Changing a nanobody against a CSD domain-containing protein from Rubrivirga

Target sequence: MIKGTITQFDARRGTGFVRHHRGDHGIPFSLRHAADHDLAHGDAVEFTVRGGKAGVAAHGVRRVRATS

Starting nanobody, numbered sequentially along its chain: QVQLQESGGGLVQAGGSLRLSCAASGRFFWYLIIGWFRQAPGKEREFVAAIAIIDDETKYVDSVKGRFTISRDNSKNTVYLEMNSLKPEDTAVYYCGAQWFTDEIGEDVSDYQYWGQGTQVTVSS

The two are predicted to dock like this:
């Protein structure tokens, strides 16, 4: 899992972007492939990256708790 | 989506050195694991070394530890394999491959989704 931050999120469309702090580009994601559905801009998350015909996307996006 | 280009192969005497390059195209270089594999005539393609770009974690097959070094140059989206103390048994076509980042660097050909064309390394005695 890659750790990162949601840098954009459109709640109406259920889509957004995530980025690791060393990463050079935000990776698109959709709630259709996310593990959590209550995501928002600025959330600390973890995710995986998948490639395909439609391009690169983040999958399994879920919020990382900033506790302990 | 990801295109890979190897270079730097050639003919070298035993005990010599070569540096292979793998140039990666694409906008998500930081999210890749880049690995080197090799294939000698009549043998299956085997893992040599890999680096995860996001955290610089590396992995090597035992037979090359201490002799080969994998590294990267982020300004050029390029990964290098510096091969020292070369032996005739290192003779092979060397391929670079890429997989998307995962917690465990893959050592199997099937773990890698993108491949370059290969570059020949020949070590003579």
């Amino acid at each position: 899992m890659i750790k990162g931050t949601i840098t954009q999120f459109d709640a109406r469309r259920g889509t957004g972007f995530v980025r690791h702090h060393r990463g050079d580009h935000g990776i698109p994601f959709s709630l259709r492939h996310a593990a959590d559905h209550d995501l928002a801009h600025g959330d600390a998350v973890e995710f995986t990256v998948r490639g395909g015909k439609a391009g690169v996307a983040a999958h399994g996006v879920r919020r990382v708790r900033a506790t302990s | 989506q990801v295109q890979l280009q190897e270079s730097g192969g050639g003919l070298v005497q035993a005990g010599g050195s070569l540096r292979l390059s793998c140039a990666a195209s694409g906008r998500f270089f930081w999210y890749l694991i880049i690995g080197w594999f090799r294939q000698a005539p009549g043998k299956e393609r085997e893992f040599v070394a890999a680096i995860a770009i996001i955290d610089d974690e590396t992995k090597y097959v035992d037979s090359v530890k201490g002799r080969f070094t994998i590294s990267r140059d982020n300004s050029k989206n390029t990964v290098y394999l510096e091969m020292n103390s070369l032996k005739p048994e290192d003779t092979a076509v060397y391929y670079c491959g890429a997989q998307w980042f995962t917690d465990e660097i893959g050592e199997d050909v099937s773990d890698y989704q993108y491949w370059g064309q290969g570059t020949q390394v020949t070590v003579s005695s």

All structures here are computed models, and the binding outcomes drawn from them are predictions rather than measurements.

1. F28L + Y31S + D56Y ranks far lower than the starting design, which remains the baseline. In the baseline's CDR1, F28 lies against target H25, I27 and V56, while Y31 touches target I2, H20, G23, I27 and V49 and hydrogen-bonds to the backbone of target H20 and H25. D56 in CDR2 forms a salt bridge with target R22. The variant cannot be placed reliably, plausibly because it gives up two rings and a charge pair at once.

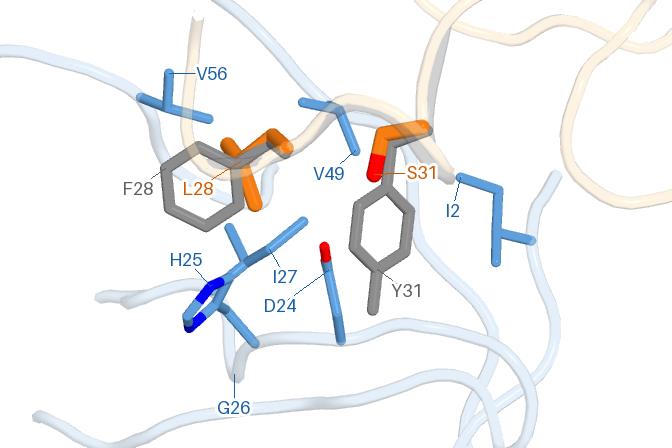
Y31S and F28L laid onto the baseline pose near target H25, I27 and V56, with old side chains gray, new ones orange and target residues blue. Only one of the repeated predictions is pictured each time, with dashes for its possible hydrogen bonds; the text goes by what most predictions agree on, which may be fewer bonds.

2. With R27I + Y31Q + I54L, predicted affinity falls sharply. The binder's R27 rests on target H25, and its I54 meets target H20 while hydrogen-bonding through its backbone to target R22. No dependable complex emerges. Glutamine can form hydrogen bonds, but lacks the flat surface of Y31.

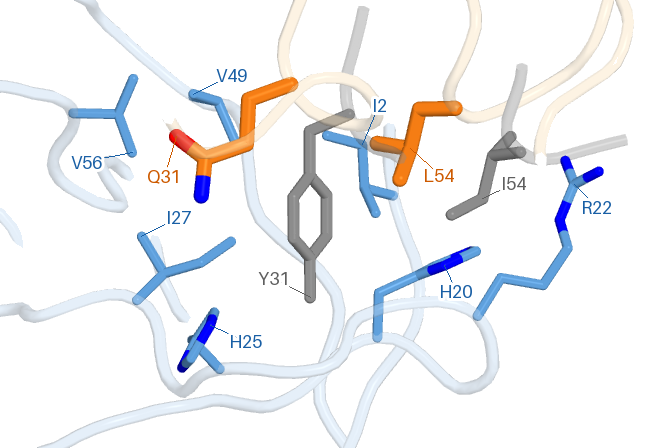
Y31Q and I54L near target H20, R22 and I27.

3. R27E + Y31W + I54V is expected to hurt greatly. The same three contact sites change, and the binding geometry is again uncertain. Tryptophan keeps a ring at binder position 31, so aromatic character there is not enough to sustain this combination.

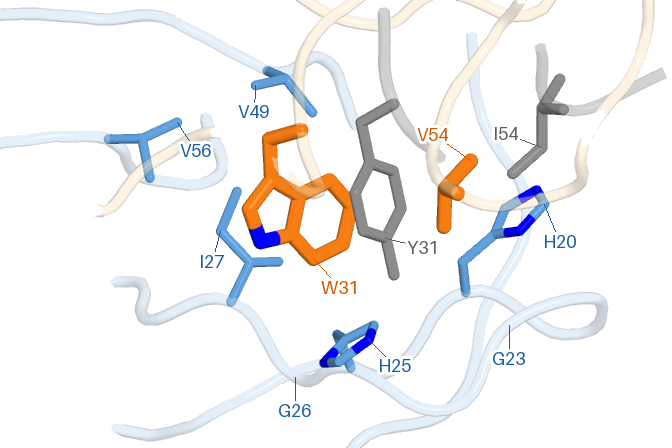
Y31W and I54V beside target H20, H25 and I27.

4. I54V + W100E + Y114I is far inferior by the score. In CDR3, W100 covers target V49, R50, G51 and V56, whereas Y114 only grazes target G51. The model finds no convincing placement. A charged glutamate is probably a poor substitute for a broad ring over two valines, even with target R50 nearby.

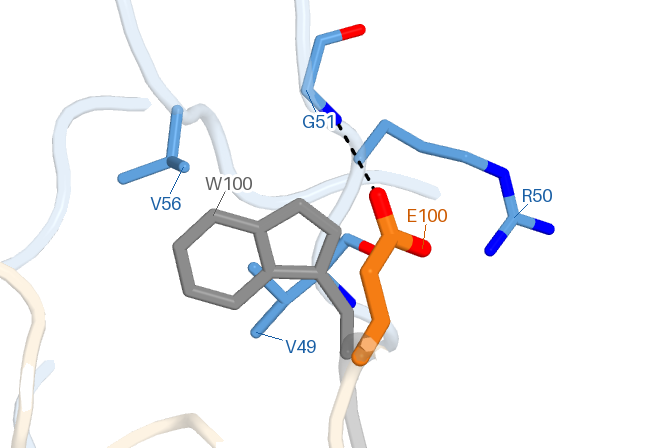
W100E with target V49, R50, G51 and V56.

5. Predicted affinity drops steeply for Y31W + I54L + W100M, and the complex is poorly defined. Methionine keeps binder position 100 hydrophobic but offers less surface. Both residues that touch target V49 change together, so their effects cannot be separated.

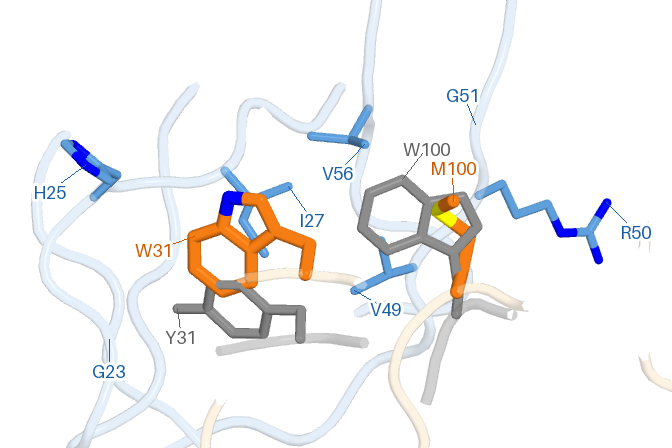
Y31W and W100M near target I27, V49 and V56.

6. F28Y + D56G + D103P ranks lower. The binder's Y28 keeps the phenylalanine's contacts with target H25, I27 and V56. However, G56 loses the salt bridge to target R22, and P103 only brushes target M1, whose backbone D103 had hydrogen-bonded. These two polar losses are the likelier cause.

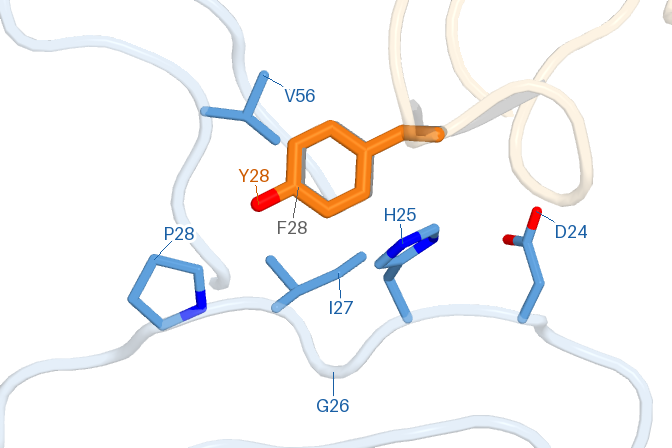
F28Y beside target H25, I27 and V56.

7. W30Y + Y31D + D103G is expected to hurt badly and yields no trustworthy pose. It shrinks the CDR1 ring lying along target R22, G23 and D24, and removes the side chain at binder position 103. It also puts a charge where Y31 meets hydrophobic target residues, which is probably costly.

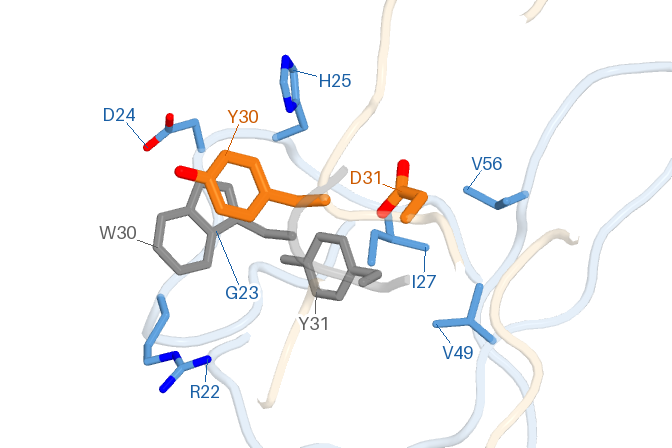
Y31D and W30Y near target R22, D24 and I27.

8. F28L + Y31T + I54F ranks much lower, with no settled binding arrangement. As in trial 1, both binder rings that meet target I27 give way to smaller side chains. The added bulk at binder position 54 does not appear to compensate.

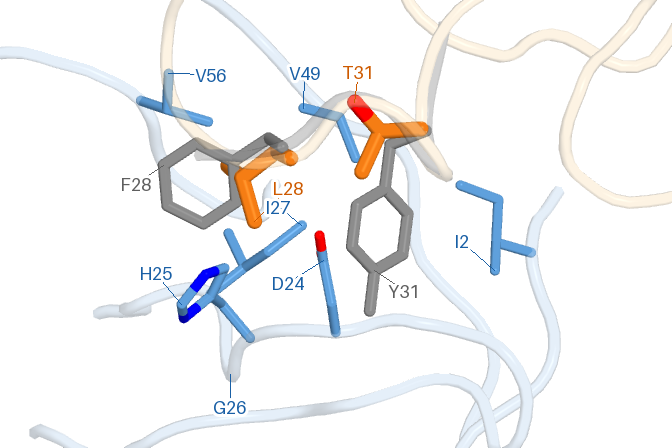
Y31T and F28L laid onto the baseline pose by target H25, I27 and V56.

9. With F28Y + W30E + T102E, predicted affinity rises, and this becomes the baseline. Where W30 simply lay against the target's loop, E30 hydrogen-bonds to the backbone of target D24 and H25 and makes a further hydrogen bond to that histidine. E102 reaches the backbone of target M1, where T102 had no lasting contact. Y28 keeps the same partners, and I54 gains packing against target R22. The new hydrogen bonds seem to outweigh both the like charge of nearby target D24 and Y31's lost contacts with target I2, G23 and V49.

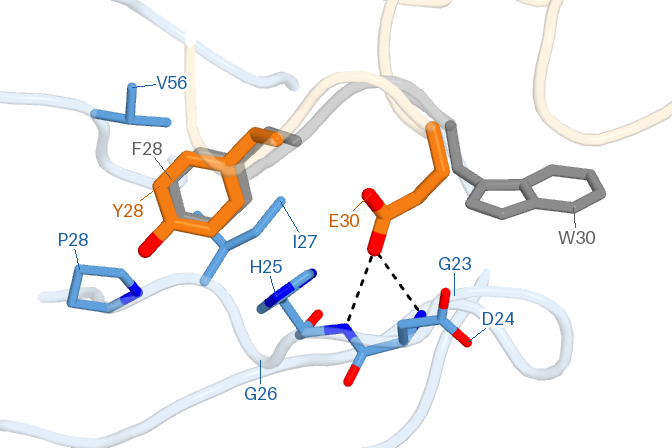
F28Y and W30E near target D24, H25 and I27.

10. A52R + D103E + E104V is superior by the score and is carried forward. Binder positions 52 and 104 make no steady target contact before or after, and position 103, by now only skimming target M1, stays that way. Elsewhere, the binder's Y31 regains target I2 and its F101 picks up target M1. The benefit may be indirect, through loop positioning, as the changed residues' own contacts do not explain it.

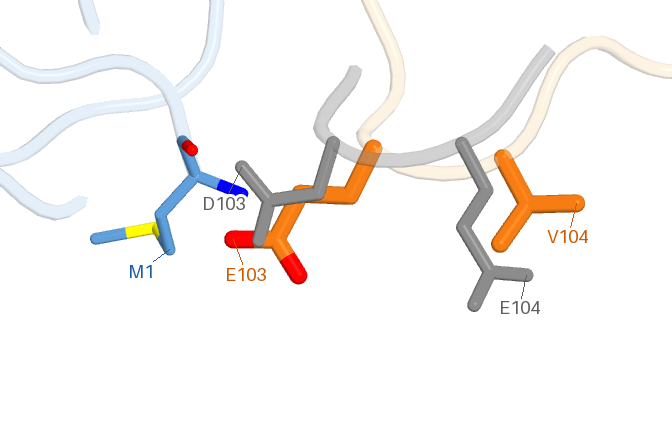
D103E and E104V with target M1.

11. E30W + Y31W + F101R ranks far below the new baseline and cannot be positioned with confidence. Restoring tryptophan at binder position 30 removes the glutamate that hydrogen-bonds to target D24 and H25. Arginine also brings positive charge to where F101 meets the nonpolar side chains of target M1 and I2.

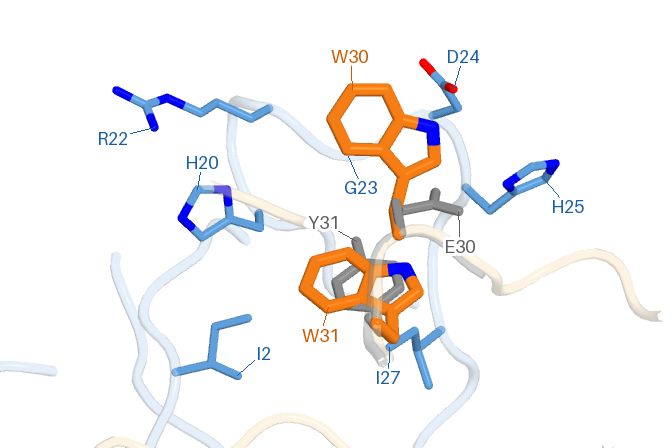
Y31W and E30W laid onto the baseline pose near target H20, D24 and H25.

12. E30D + I54F + F101Y is expected to hurt severely, and no reliable complex forms in the model. The binder's Y31 is intact here, so other positions matter too. Aspartate may be too short for E30's hydrogen bonds, or phenylalanine too bulky beside target H20 and R22. The added hydroxyl at binder position 101 could also contribute.

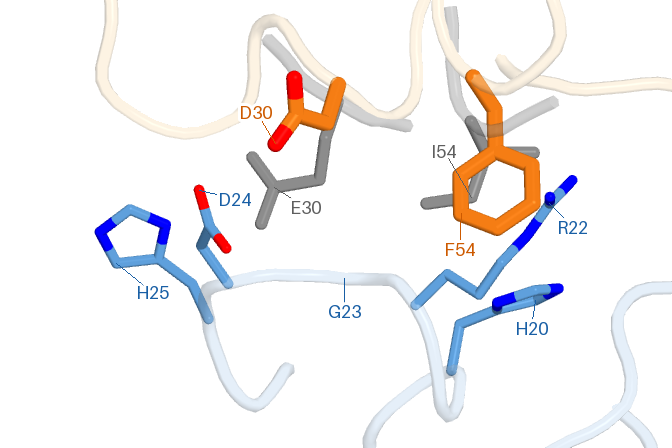
E30D and I54F beside target H20, R22, D24 and H25.

13. Predicted affinity falls a long way with Y28L + E30Q + Y31F, leaving the pose unresolved. Phenylalanine lacks the hydroxyl that presumably anchors Y31 to the target's backbone, glutamine neutralizes E30, and leucine removes the ring against target H25. Modest chemical changes can add up within one loop.

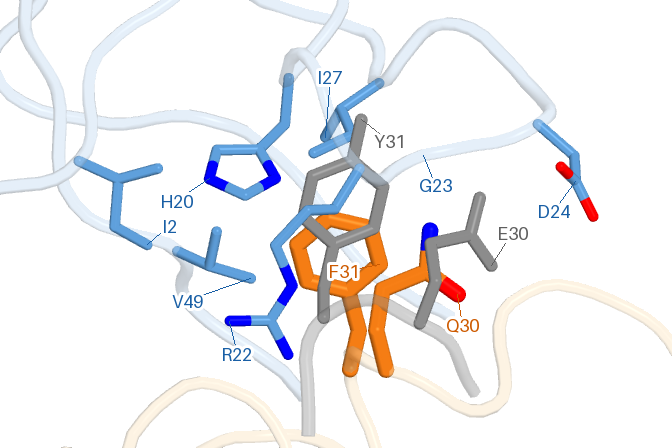
Y31F and E30Q near target H20, D24 and I27.

14. I54L + F101D + E107R ranks higher and becomes the baseline. L54 keeps contact with target H20 and R22, D101 keeps target I2 but releases target M1, and position 107 stays off the target. The binder's E30, D55 and E103 gain packing against target H25, R22 and I2 respectively, while W100 loses target G51. A slight resettling of the interface may explain the gain, but no single change can be credited. Since I54L also appears in trials 2 and 5, its partners there look more responsible for those losses.

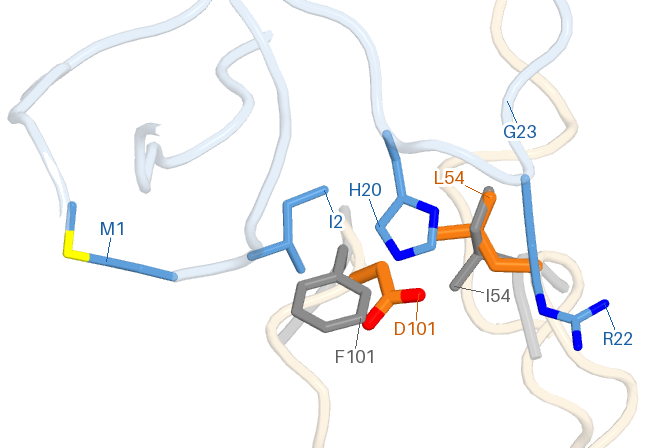
I54L and F101D with target M1, I2, H20 and R22.

15. Q99G + G106S + Q113D is inferior by the score. None of these CDR3 positions holds a steady target contact in either design, so contacts offer no explanation. Moving a glycine could alter the shape or flexibility of the loop that presents W100.

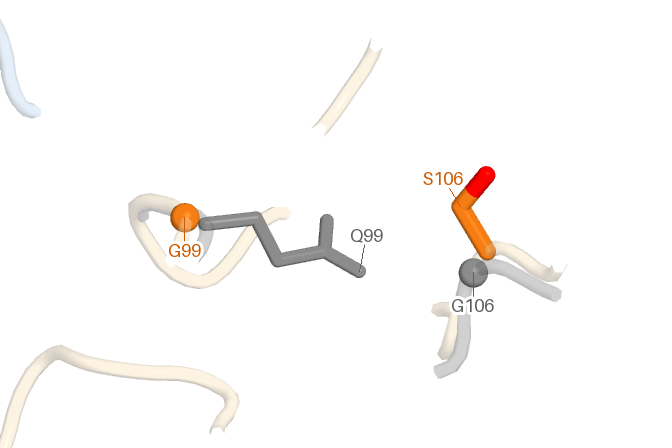
Q99G and G106S, with no target residue close enough to draw.

16. Y28L + Y31W + Y114F ranks far lower. The binder shifts on the target, and L28 retains only target I27. W31 reaches target R19, F47 and V49 but loses target I2 and the hydrogen bond to the backbone of target H20. F114 meets target K53, E30 moves toward target H20, and L54 leaves target R22. The larger ring may be displacing CDR1, and the new contacts do not appear to repay the old.

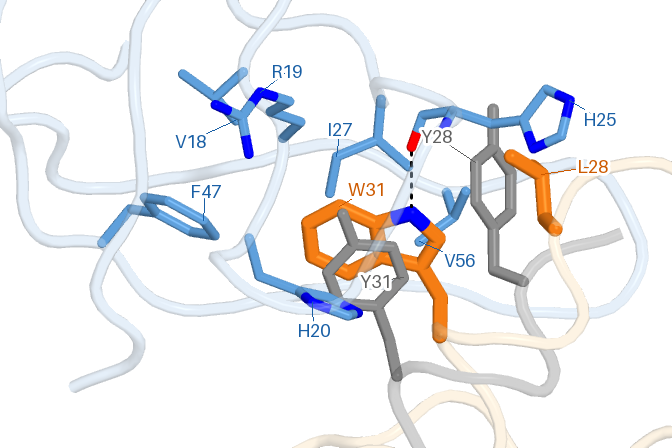
Y31W and Y28L near target R19, H20, I27 and F47.

17. Y28L + E30R + Y31W is expected to hurt heavily, and its placement is uncertain. It repeats the two CDR1 changes of trial 16 and reverses the charge at binder position 30. Arginine could in principle pair with target D24, but that does not rescue the design.

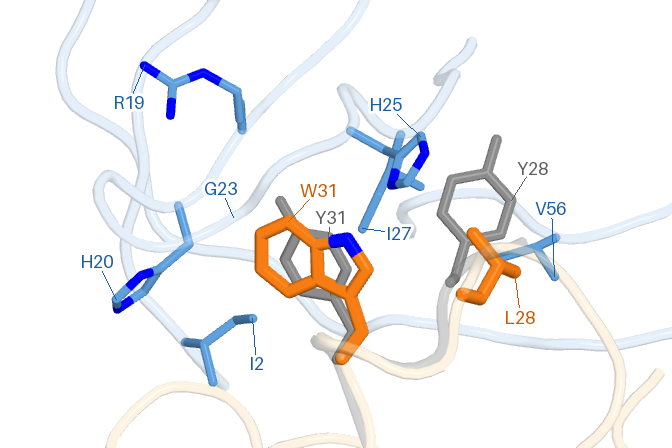
Y31W and Y28L laid onto the baseline pose near target H20, H25 and I27.

18. With L54M + D55F + D101R, predicted affinity falls markedly. M54 keeps target H20 and R22 and adds a backbone hydrogen bond to the latter, while F55 touches both. Yet R101 only skims target I2 and H20, and the binder's E30 and E103 lose their packing against target H25 and I2. Removing two acids and adding a base may suit this arginine- and histidine-bearing surface poorly.

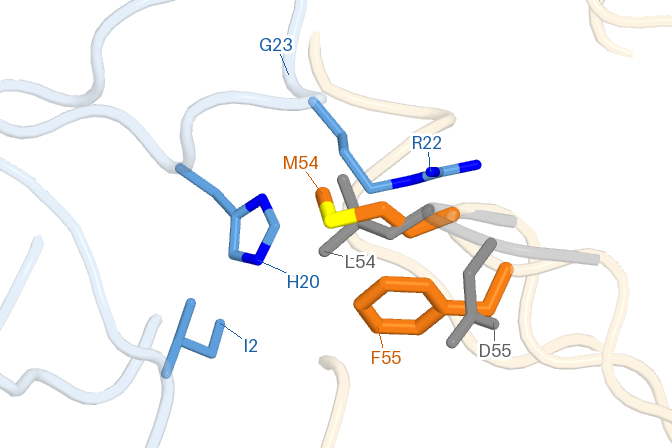
L54M and D55F beside target H20 and R22.

19. E30L + D101K + Y114F is much inferior by the score. L30 lies against target H20 and R22, with none of the glutamate's hydrogen bonds. K101 still touches target I2, while F114 has no lasting contact. The binder's Y28 and Y31 gain contacts with target G26 and V49 respectively, but both lose target H25. L54 loses target R22, which now lies near the like-charged framework residue R72. The weakened hold on target H25 is a plausible cause.

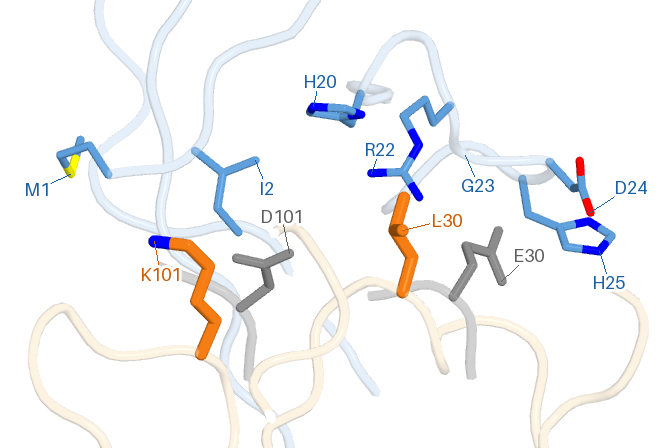
E30L and D101K near target I2, H20, R22 and H25.

The best design is the one from trial 14, which ranks far above the start and has a confidently predicted interface. It carries F28Y + W30E + A52R + I54L + F101D + T102E + D103E + E104V + E107R.

Final sequence: QVQLQESGGGLVQAGGSLRLSCAASGRYFEYLIIGWFRQAPGKEREFVAAIRILDDETKYVDSVKGRFTISRDNSKNTVYLEMNSLKPEDTAVYYCGAQWDEEVIGRDVSDYQYWGQGTQVTVSS

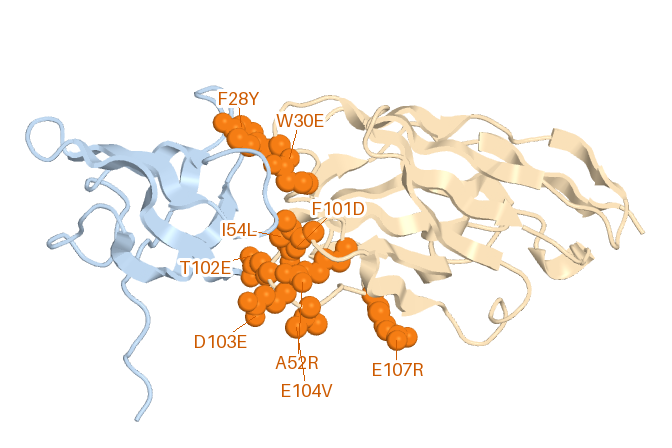
The whole final complex, with the target pale blue, the binder pale orange and side chains that differ from the start as orange spheres.

The predictions favor a binder whose CDR1 grips the target from H20 to I27, although every trial combines changes, so each preference is an inference. Binder position 31 appears to need tyrosine, for both packing and hydrogen bonds to the target's backbone. Position 28 suits phenylalanine or tyrosine against target H25, I27 and V56, with R27 also holding target H25. Position 30 does best as glutamate, hydrogen-bonded to target D24 and H25.

Outside CDR1, the models favor binder W100 over target V49, R50 and V56, and leucine or isoleucine at 54 against target H20 and R22. They also favor keeping the acids at binder positions 55 and 56, with D101 and E103 beside target I2. Changes to avoid include replacing Y31 or W100, leucine at 28, exchanging E30 even for a close relative, phenylalanine at 54, and a positive charge at 101.